Client: Which surface of the target, a GNAT family acetyltransferase from unclassified Lachnospiraceae, does my antibody Fv cover?

Target: MTKREDLLSLGFYERSPYTGSDGQMRYRIAKEEDKEAGTKELVCTIWPGPYSFDHTDDTQKITFRADFSEDGMNEIITWLNQKSDDYQDNPAYGIHD

Starting Fv: VH: QVQLVESGGGVVQPGRSLRLSCAASGFTLSNYNMHWVRQAPGKGLEWVAVILKVWGKTYYTDSVKGRFTISRDNSKNTLYLQMNTLRAEDTAVYYCARGNGGDSRKGDGDLAVWGKGTTVTVSS VL: DIQMTQSPSSLSASVGDRVTITCRASQSVEFFLNWYQQKPGKAPKLLIYAAKNLESGVPSRFSGSGSGTDFTLTISSLQPEDFATYYCQQVLKYPLTFGGGTKVEIK

Modelled complex:
């Protein structure tokens, strides 16, 4: 389970993405701004691991977008916890051993 | 245009098997969680099964576990529901529906794309 | 399994009426609650996702509220095209159960 205290302040995300995990589920939270649309979002991406975001094929990734705010961060946490069980029993990990 | 088209429904006797197909167009099926939902005549909606984007992991409603198999063929961009040991209570219109797999501004907006449905009648 | 109870099972209303439909979950589903509209012979149409958010192209007279176990779909001024059956669905835990439906009929 991911909790708010496992994640960083909004000020951190103004400058840098953050990568974490919940067991076998990997996630990355980053700011995205679209100046044409006037939007500023937190974008959370999950993937099964074991590789980093940059070394994982995009077809293995799912994203969730929320407003750049504490409410948006709480929505991301709820979403991460909803997805968590789907990512814990990767059958490929047993094969790679 | 994003579209889902089911086929393979029909009239069958109890104990027989039937395979439903759901042809997807306008999107890559394997990038989304894909669902089957059914509706018995005059009744409400019942969620049946999902195949997830992540590893093709599957979940089923209890009444179909062990009898139904959801699968996909990515080369044909087609979702399937193999229905074995059919029972009278499986009589329904079967819909395929696209779930989450892409970007969303909020939550799992979930079953926004539905097929037209295909009718399965299980009777003696 | 999470059971979804809709109330009422049917209602009669006139054009222009405010209509309220409720959905209760047997345990918390947080914000993972969708609303659908279905007309006879047609596939369901998504109206509301994540409890409160209108799907694209859905008229603003539809609104959703609630979180946790108690949810409401409101139609602020019923139109002729709104006579249909409405379903809630929880999408937190498998199986992704629907409510029993609420049929909105012409009075």
């Amino acid at each position: 389970m991911t909790k708010r205290e496992d994640l960083l302040s909004l000020g951190f995300y103004e400058r840098s993405p953050y990568t974490g995990s919940d067991g076998q589920m990997r996630y990355r939270i980053a700011k995205e701004e679209d100046k044409e649309a006037g939007t500023k979002e937190l974008v959370c991406t999950i993937w099964p691991g074991p590789y980093s975001f940059d070394h994982t094929d995009d077809t293995q990734k799912i994203t969730f977008r929320a407003d750049f705010s504490e409410d948006g961060m709480n929505e991301i946490i709820t979403w991460l916890n909803q997805k968590s069980d789907d990512y814990q029993d990767n059958p490929a990990y047993g094969i790679h051993d | 245009q994003v579209q889902l088209v089911e086929s393979g429904g029909g009239v069958v006797q109890p104990g027989r098997s039937l395979r439903l197909s759901c042809a997807a167009s306008g999107f890559t099926l394997s990038n989304y969680n894909m669902h089957w939902v059914r509706q018995a005549p005059g009744k409400g909606l019942e969620w049946v099964a999902v195949i997830l984007k992540v590893w093709g992991k599957t979940y089923y409603t209890d009444s179909v576990k062990g009898r139904f198999t959801i699968s996909r063929d990515n080369s044909k961009n087609t979702l399937y529901l193999q229905m074995n040991t059919l029972r009278a209570e499986d009589t329904a219109v079967y819909y395929c529906a696209r779930g989450n797999g892409g970007d969303s501004r909020k939550g799992d907006g979930d079953l926004a794309v539905w097929g037209k449905g295909t009718t399965v009648t299980v009777s003696s | 399994d999470i059971q979804m109870t809709q109330s009422p099972s049917s209602l009669s209303a006139s054009v222009g009426d405010r209509v309220t439909i409720t959905c209760r979950a047997s345990q918390s589903v947080e914000f993972f609650l969708n609303w659908y509209q279905q007309k006879p012979g047609k596939a369901p149409k998504l109206l509301i996702y994540a409890a409160k958010n209108l799907e694209s192209g859905v008229p603003s007279r539809f609104s959703g509220s609630g979180s946790g176990t108690d949810f409401t779909l409101t139609i602020s001024s019923l139109q002729p095209e709104d006579f249909a059956t409405y379903y809630c669905q929880q999408v937190l835990k498998y199986p992704l159960t629907f409510g029993g439906g609420t049929k909105v009929e012409i009075k």

Consultant: Mainly an exposed strand around Arg65, the helical stretch from Glu75 to Gln88, and the loop that follows. H: and L: mark the antibody's heavy and light chains, each numbered sequentially; unprefixed residues are the target's. All structures and binding verdicts here are computed, not measured.

Client: What about L:Phe32 to Pro with L:Leu92 to Tyr?

Consultant: Predicted affinity is essentially unchanged. Proline gives up the CDR-L1 ring's contacts with Thr78, Trp79 and Gln82, while tyrosine in CDR-L3 keeps Gln82, adds a backbone hydrogen bond to it and reaches Thr78. The changes may offset each other.

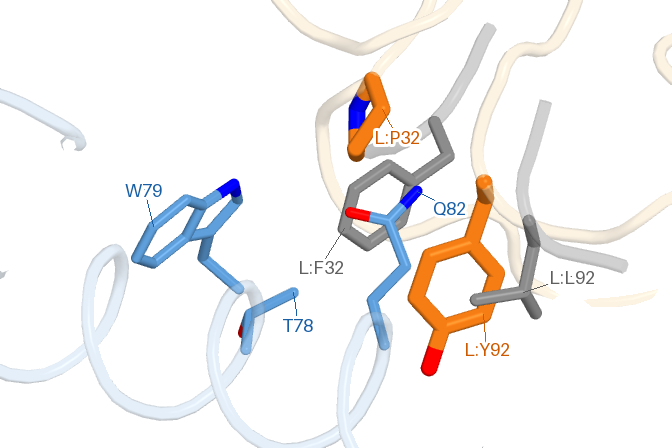
L:Phe32 to Pro and L:Leu92 to Tyr near Thr78, Trp79 and Gln82, with old side chains gray, new ones orange and target residues blue. The close-ups each come from a single predicted structure, whose polar contacts are dashed; the text goes by what most predictions agree on, which may be fewer bonds.

Client: H:Trp55 to Glu with H:Asp103 to Tyr?

Consultant: This mutant ranks far worse, with no reliable pose. The CDR-H2 tryptophan lay against Pro48, Tyr87 and Asp89 through Pro91, and the CDR-H3 aspartate paired with Arg65. Glutamate seems ill suited to that ring-rich patch, but either mutation could contribute.

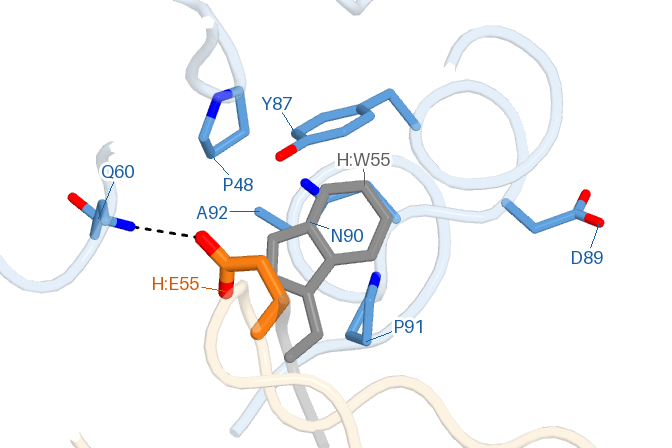
H:Trp55 to Glu near Pro48, Tyr87 and Pro91.

Client: H:Lys57 to Met with H:Lys106 to Leu?

Consultant: A large predicted loss, and the placement is uncertain. H:Lys57 donated a hydrogen bond to Asp85's backbone, which methionine's side chain cannot do; H:Lys106 only grazed Phe64. Removing positive charge beside an acidic surface may hurt.

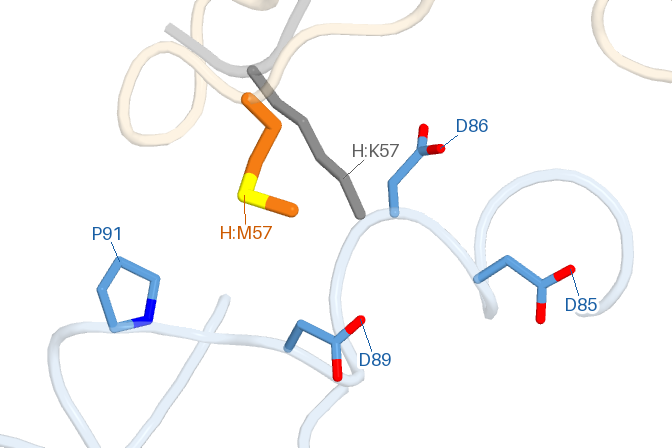
H:Lys57 to Met near Asp85, Asp86 and Asp89.

Client: H:Trp55 to Asp, H:Tyr59 to Phe and L:Val91 to Ile?

Consultant: Again a far poorer predicted binder, without a trustworthy pose. It sacrifices the tryptophan's broad face and the tyrosine hydroxyl that bonded to Asp86. L:Val91 bound Gln82 through its backbone, which isoleucine could in principle preserve.

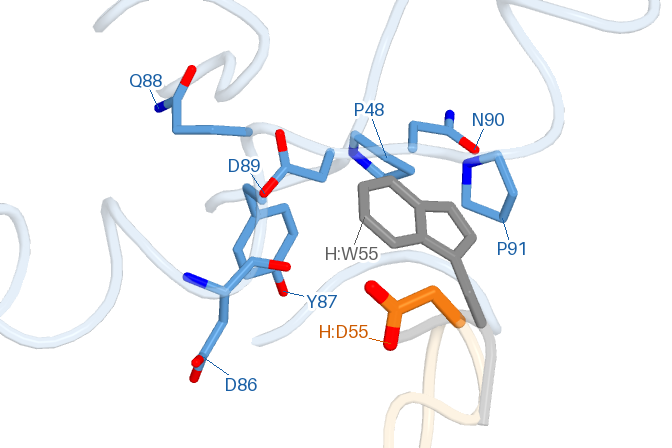
H:Trp55 to Asp, overlaid on the earlier pose, near Pro48, Tyr87 and Asp89.

Client: H:Asn31 to His, in CDR-H1?

Consultant: That is expected to enhance affinity, and it becomes the working design. Asparagine only brushed Thr59, whereas the histidine ring rests against it. The closer fit apparently outweighs losing H:Trp55's hydrogen bond to Asn90.

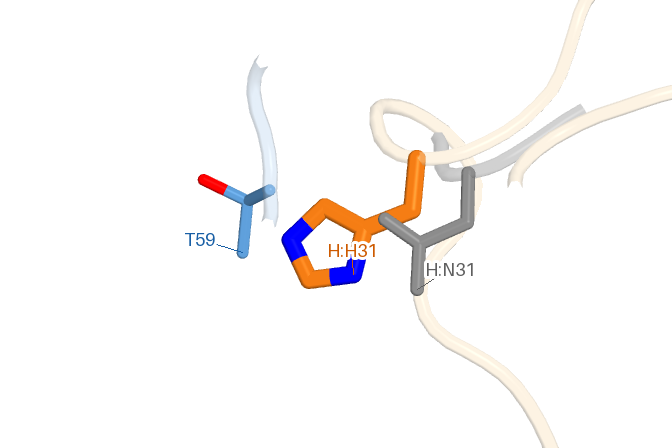
H:Asn31 to His beside Thr59.

Client: H:Lys53 to His?

Consultant: Predicted affinity decreases. This CDR-H2 lysine hydrogen-bonded to the backbones of Thr59 and Lys61 and lay along Gln60 and Ile62. Histidine retains only Ile62, probably for lack of reach.

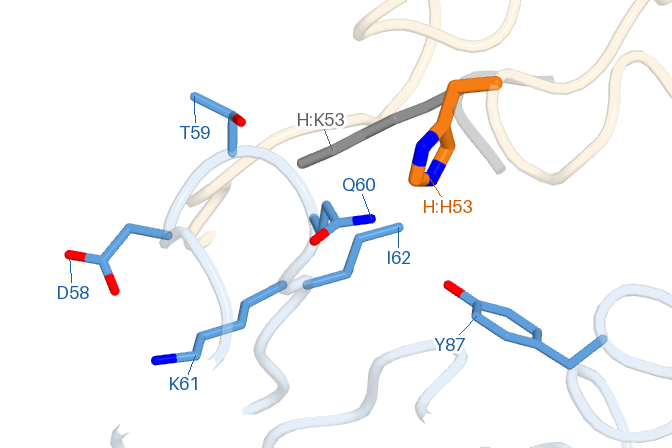
H:Lys53 to His near Thr59, Gln60, Lys61 and Ile62.

Client: H:Leu52 to His?

Consultant: It ranks far worse. Both side chains sit against Asp86, so the contacts don't explain the drop.

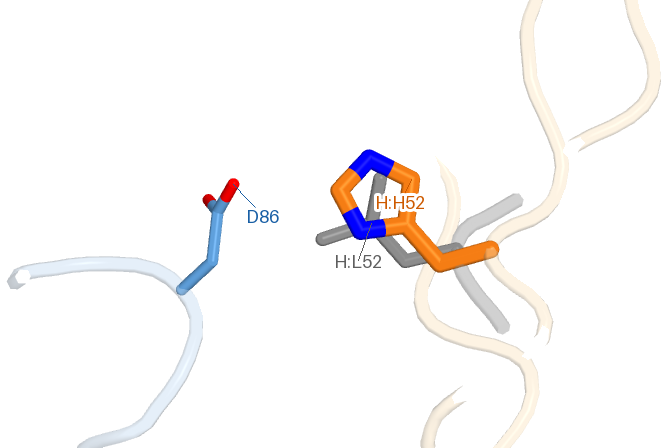
H:Leu52 to His beside Asp86.

Client: H:Gly102 to Asn, H:Arg105 to Tyr and L:Phe32 to Val?

Consultant: Together they are expected to reduce affinity. Asparagine gains a backbone bond with Thr63, and tyrosine trades a salt bridge with Glu41 for contact with Arg65. Valine loses Thr78 and Trp79 and scarcely reaches Gln82, a plausible but unisolated cost.

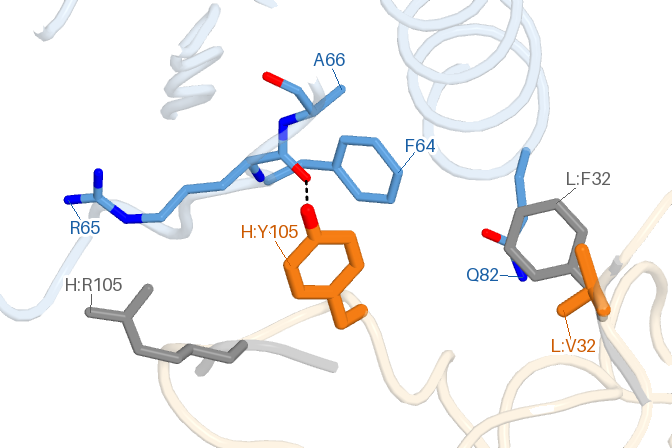
H:Arg105 to Tyr and L:Phe32 to Val, with the old binder overlaid on the new pose, near Arg65 and Gln82.

Client: H:Asp103 to Tyr, H:Arg105 to Tyr and L:Leu92 to Tyr?

Consultant: A predicted gain, so all three enter the working design. Salt bridges with Arg65 and Glu41 disappear, but H:Tyr105 lies against Arg65, whose flat guanidinium group can suit an aromatic ring. L:Tyr92 adds its backbone bond to Gln82, while H:Tyr103 makes only glancing contact. None earns the credit alone.

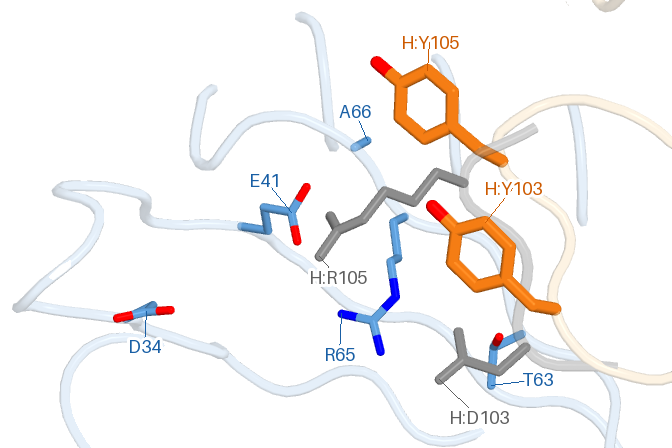
H:Asp103 to Tyr and H:Arg105 to Tyr near Glu41, Thr63 and Arg65.

Client: H:Gly101 to Asp, in CDR-H3?

Consultant: It ranks about the same and is not kept. Like glycine, the aspartate merely skims Lys61, and its charge finds no partner.

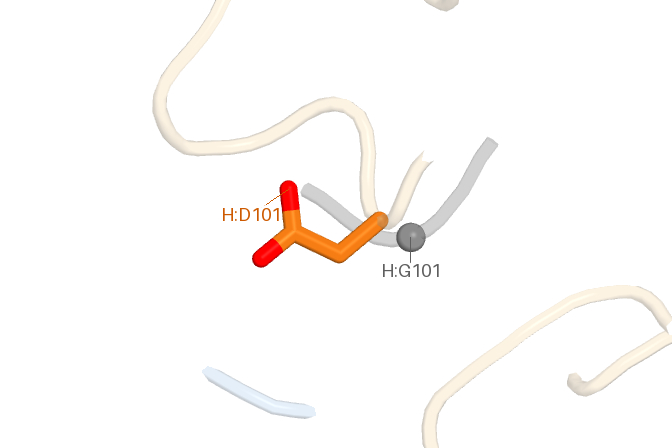
H:Gly101 to Asp, with no target residue close enough to draw.

Client: H:Val54 to Trp with L:Phe31 to Lys?

Consultant: Predicted affinity falls steeply, and no dependable pose emerges. Valine fitted against Pro48 and Tyr87, where tryptophan may be too bulky. Lysine removes a ring that contacted Phe64, Glu75 and Thr78. Either could be responsible.

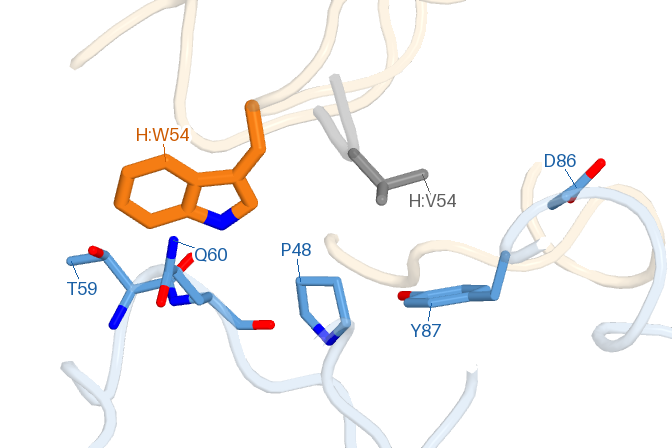
H:Val54 to Trp, overlaid on the earlier pose, near Pro48 and Tyr87.

Client: H:Leu52 to Phe, H:Gly102 to Ile and L:Tyr94 to Gly?

Consultant: This is a much poorer predicted binder. Phenylalanine still meets Asp86, isoleucine reaches Thr59, and glycine drops a faint contact with Asp86. H:Lys53 loses its hold on Thr59 and Gln60, perhaps because the neighboring loops are disturbed.

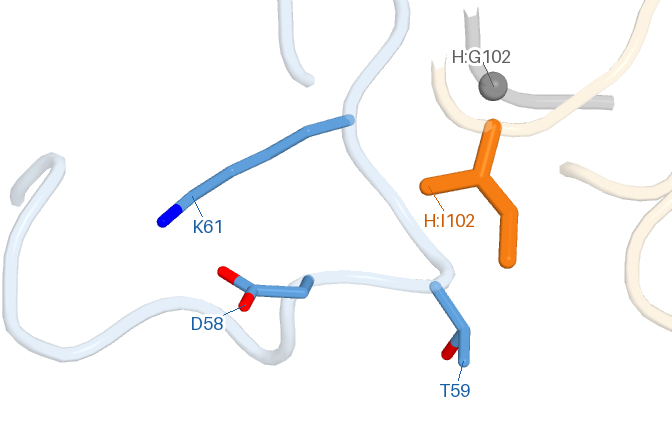
H:Gly102 to Ile near Asp58, Thr59 and Lys61.

Client: H:Gly101 to Asp with L:Asn53 to Arg?

Consultant: Predicted affinity increases, and both join the working design. In CDR-L2, where asparagine had no stable contact, arginine forms a salt bridge with Glu75 and bonds to Arg65's backbone. H:Asp101 now pairs with Lys83 and makes a backbone bond to Trp79, despite the like charge of nearby Asp86. H:Tyr103 settles against Phe64. Since the aspartate alone made no difference, arginine seems to tip the balance, perhaps by shifting the pose.

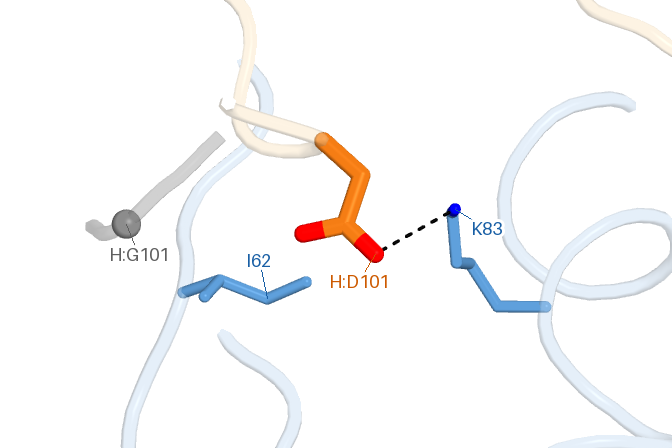
H:Gly101 to Asp, with the old binder overlaid on the new pose, near Ile62 and Lys83.

Client: L:Phe31 to Ile?

Consultant: A large predicted loss. Isoleucine keeps Phe64 and Glu75 but misses Thr78, and H:Asp101 loses its bond to Trp79. The flat ring seems to span strand and helix better than a branched chain.

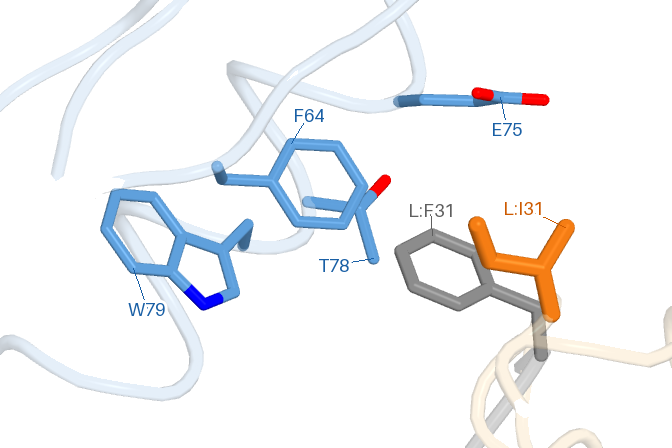
L:Phe31 to Ile near Phe64, Glu75 and Thr78.

Client: H:Tyr59 to Phe, H:Tyr103 to Ile and L:Phe31 to Leu?

Consultant: The mutant ranks far worse. H:Phe59 cannot hydrogen-bond to Asp86. H:Ile103 loses the tyrosine's contacts with Phe64 and Trp79 and its backbone pairing with Thr63 and Arg65. L:Leu31 keeps only Glu75. Their shares of the loss are unknown.

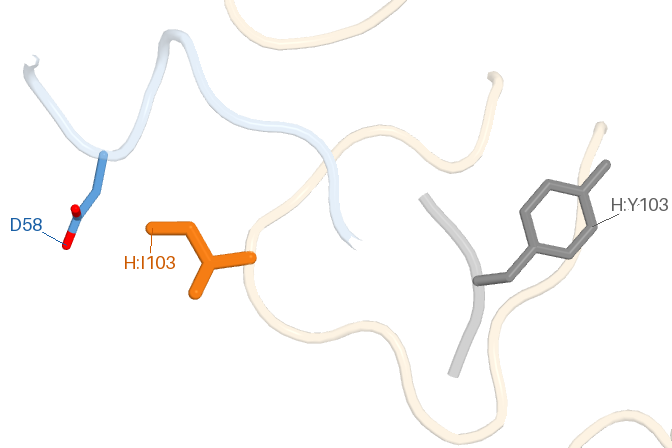
H:Tyr103 to Ile, with the old binder overlaid on the new pose, near Asp58.

Client: H:Val54 to Lys?

Consultant: That is expected to reduce affinity sharply. Lysine keeps Tyr87 and reaches Asp86, but H:Asp101 lets go of Trp79 and Lys83, though salt bridges form elsewhere. As with tryptophan, a larger side chain may not fit here.

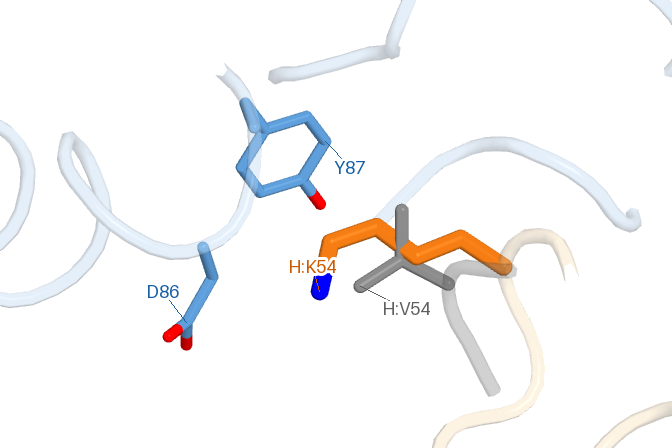
H:Val54 to Lys near Asp86 and Tyr87.

Client: Which design comes out best?

Consultant: The working design carrying H:His31, H:Asp101, H:Tyr103, H:Tyr105, L:Arg53 and L:Tyr92. It is a far better predicted binder than the start, with a confidently modelled interface.

Final Fv: VH: QVQLVESGGGVVQPGRSLRLSCAASGFTLSHYNMHWVRQAPGKGLEWVAVILKVWGKTYYTDSVKGRFTISRDNSKNTLYLQMNTLRAEDTAVYYCARGNDGYSYKGDGDLAVWGKGTTVTVSS VL: DIQMTQSPSSLSASVGDRVTITCRASQSVEFFLNWYQQKPGKAPKLLIYAAKRLESGVPSRFSGSGSGTDFTLTISSLQPEDFATYYCQQVYKYPLTFGGGTKVEIK

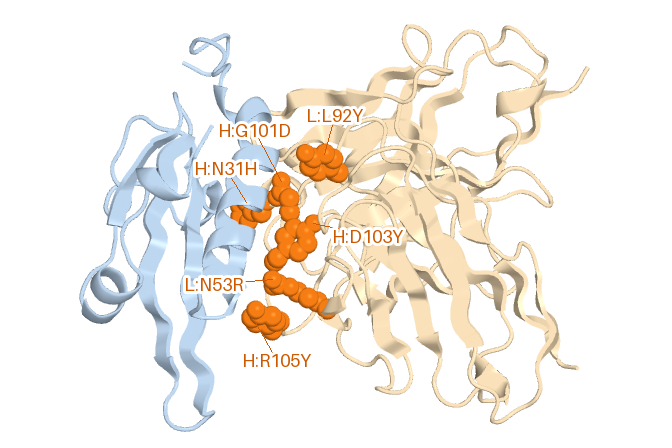
The final complex, with the target pale blue, the binder pale orange and the changed side chains as orange spheres.

Client: So what does this target want?

Consultant: The predictions favor aromatic rings along the strand and helix: L:Phe31 across Phe64 and Thr78, H:Tyr103 against Phe64 and Trp79, H:Tyr105 bonding to Asp67, and L:Phe32 and L:Tyr92 at Gln82. They favor charges with partners, L:Arg53 at Glu75 together with H:Asp101 at Lys83, and histidine at H:31 against Thr59.

In CDR-H2, they favor keeping H:Trp55 on the proline-rich patch, H:Lys53 long enough to reach the target backbone, the hydrogen-bond donors H:Lys57 and H:Tyr59 by Asp86, and aliphatic H:Leu52 and H:Val54. They argue against rings at H:52, bulk at H:54, acids at H:55 and nonaromatic residues at L:31, though several of these preferences rest on combined mutations.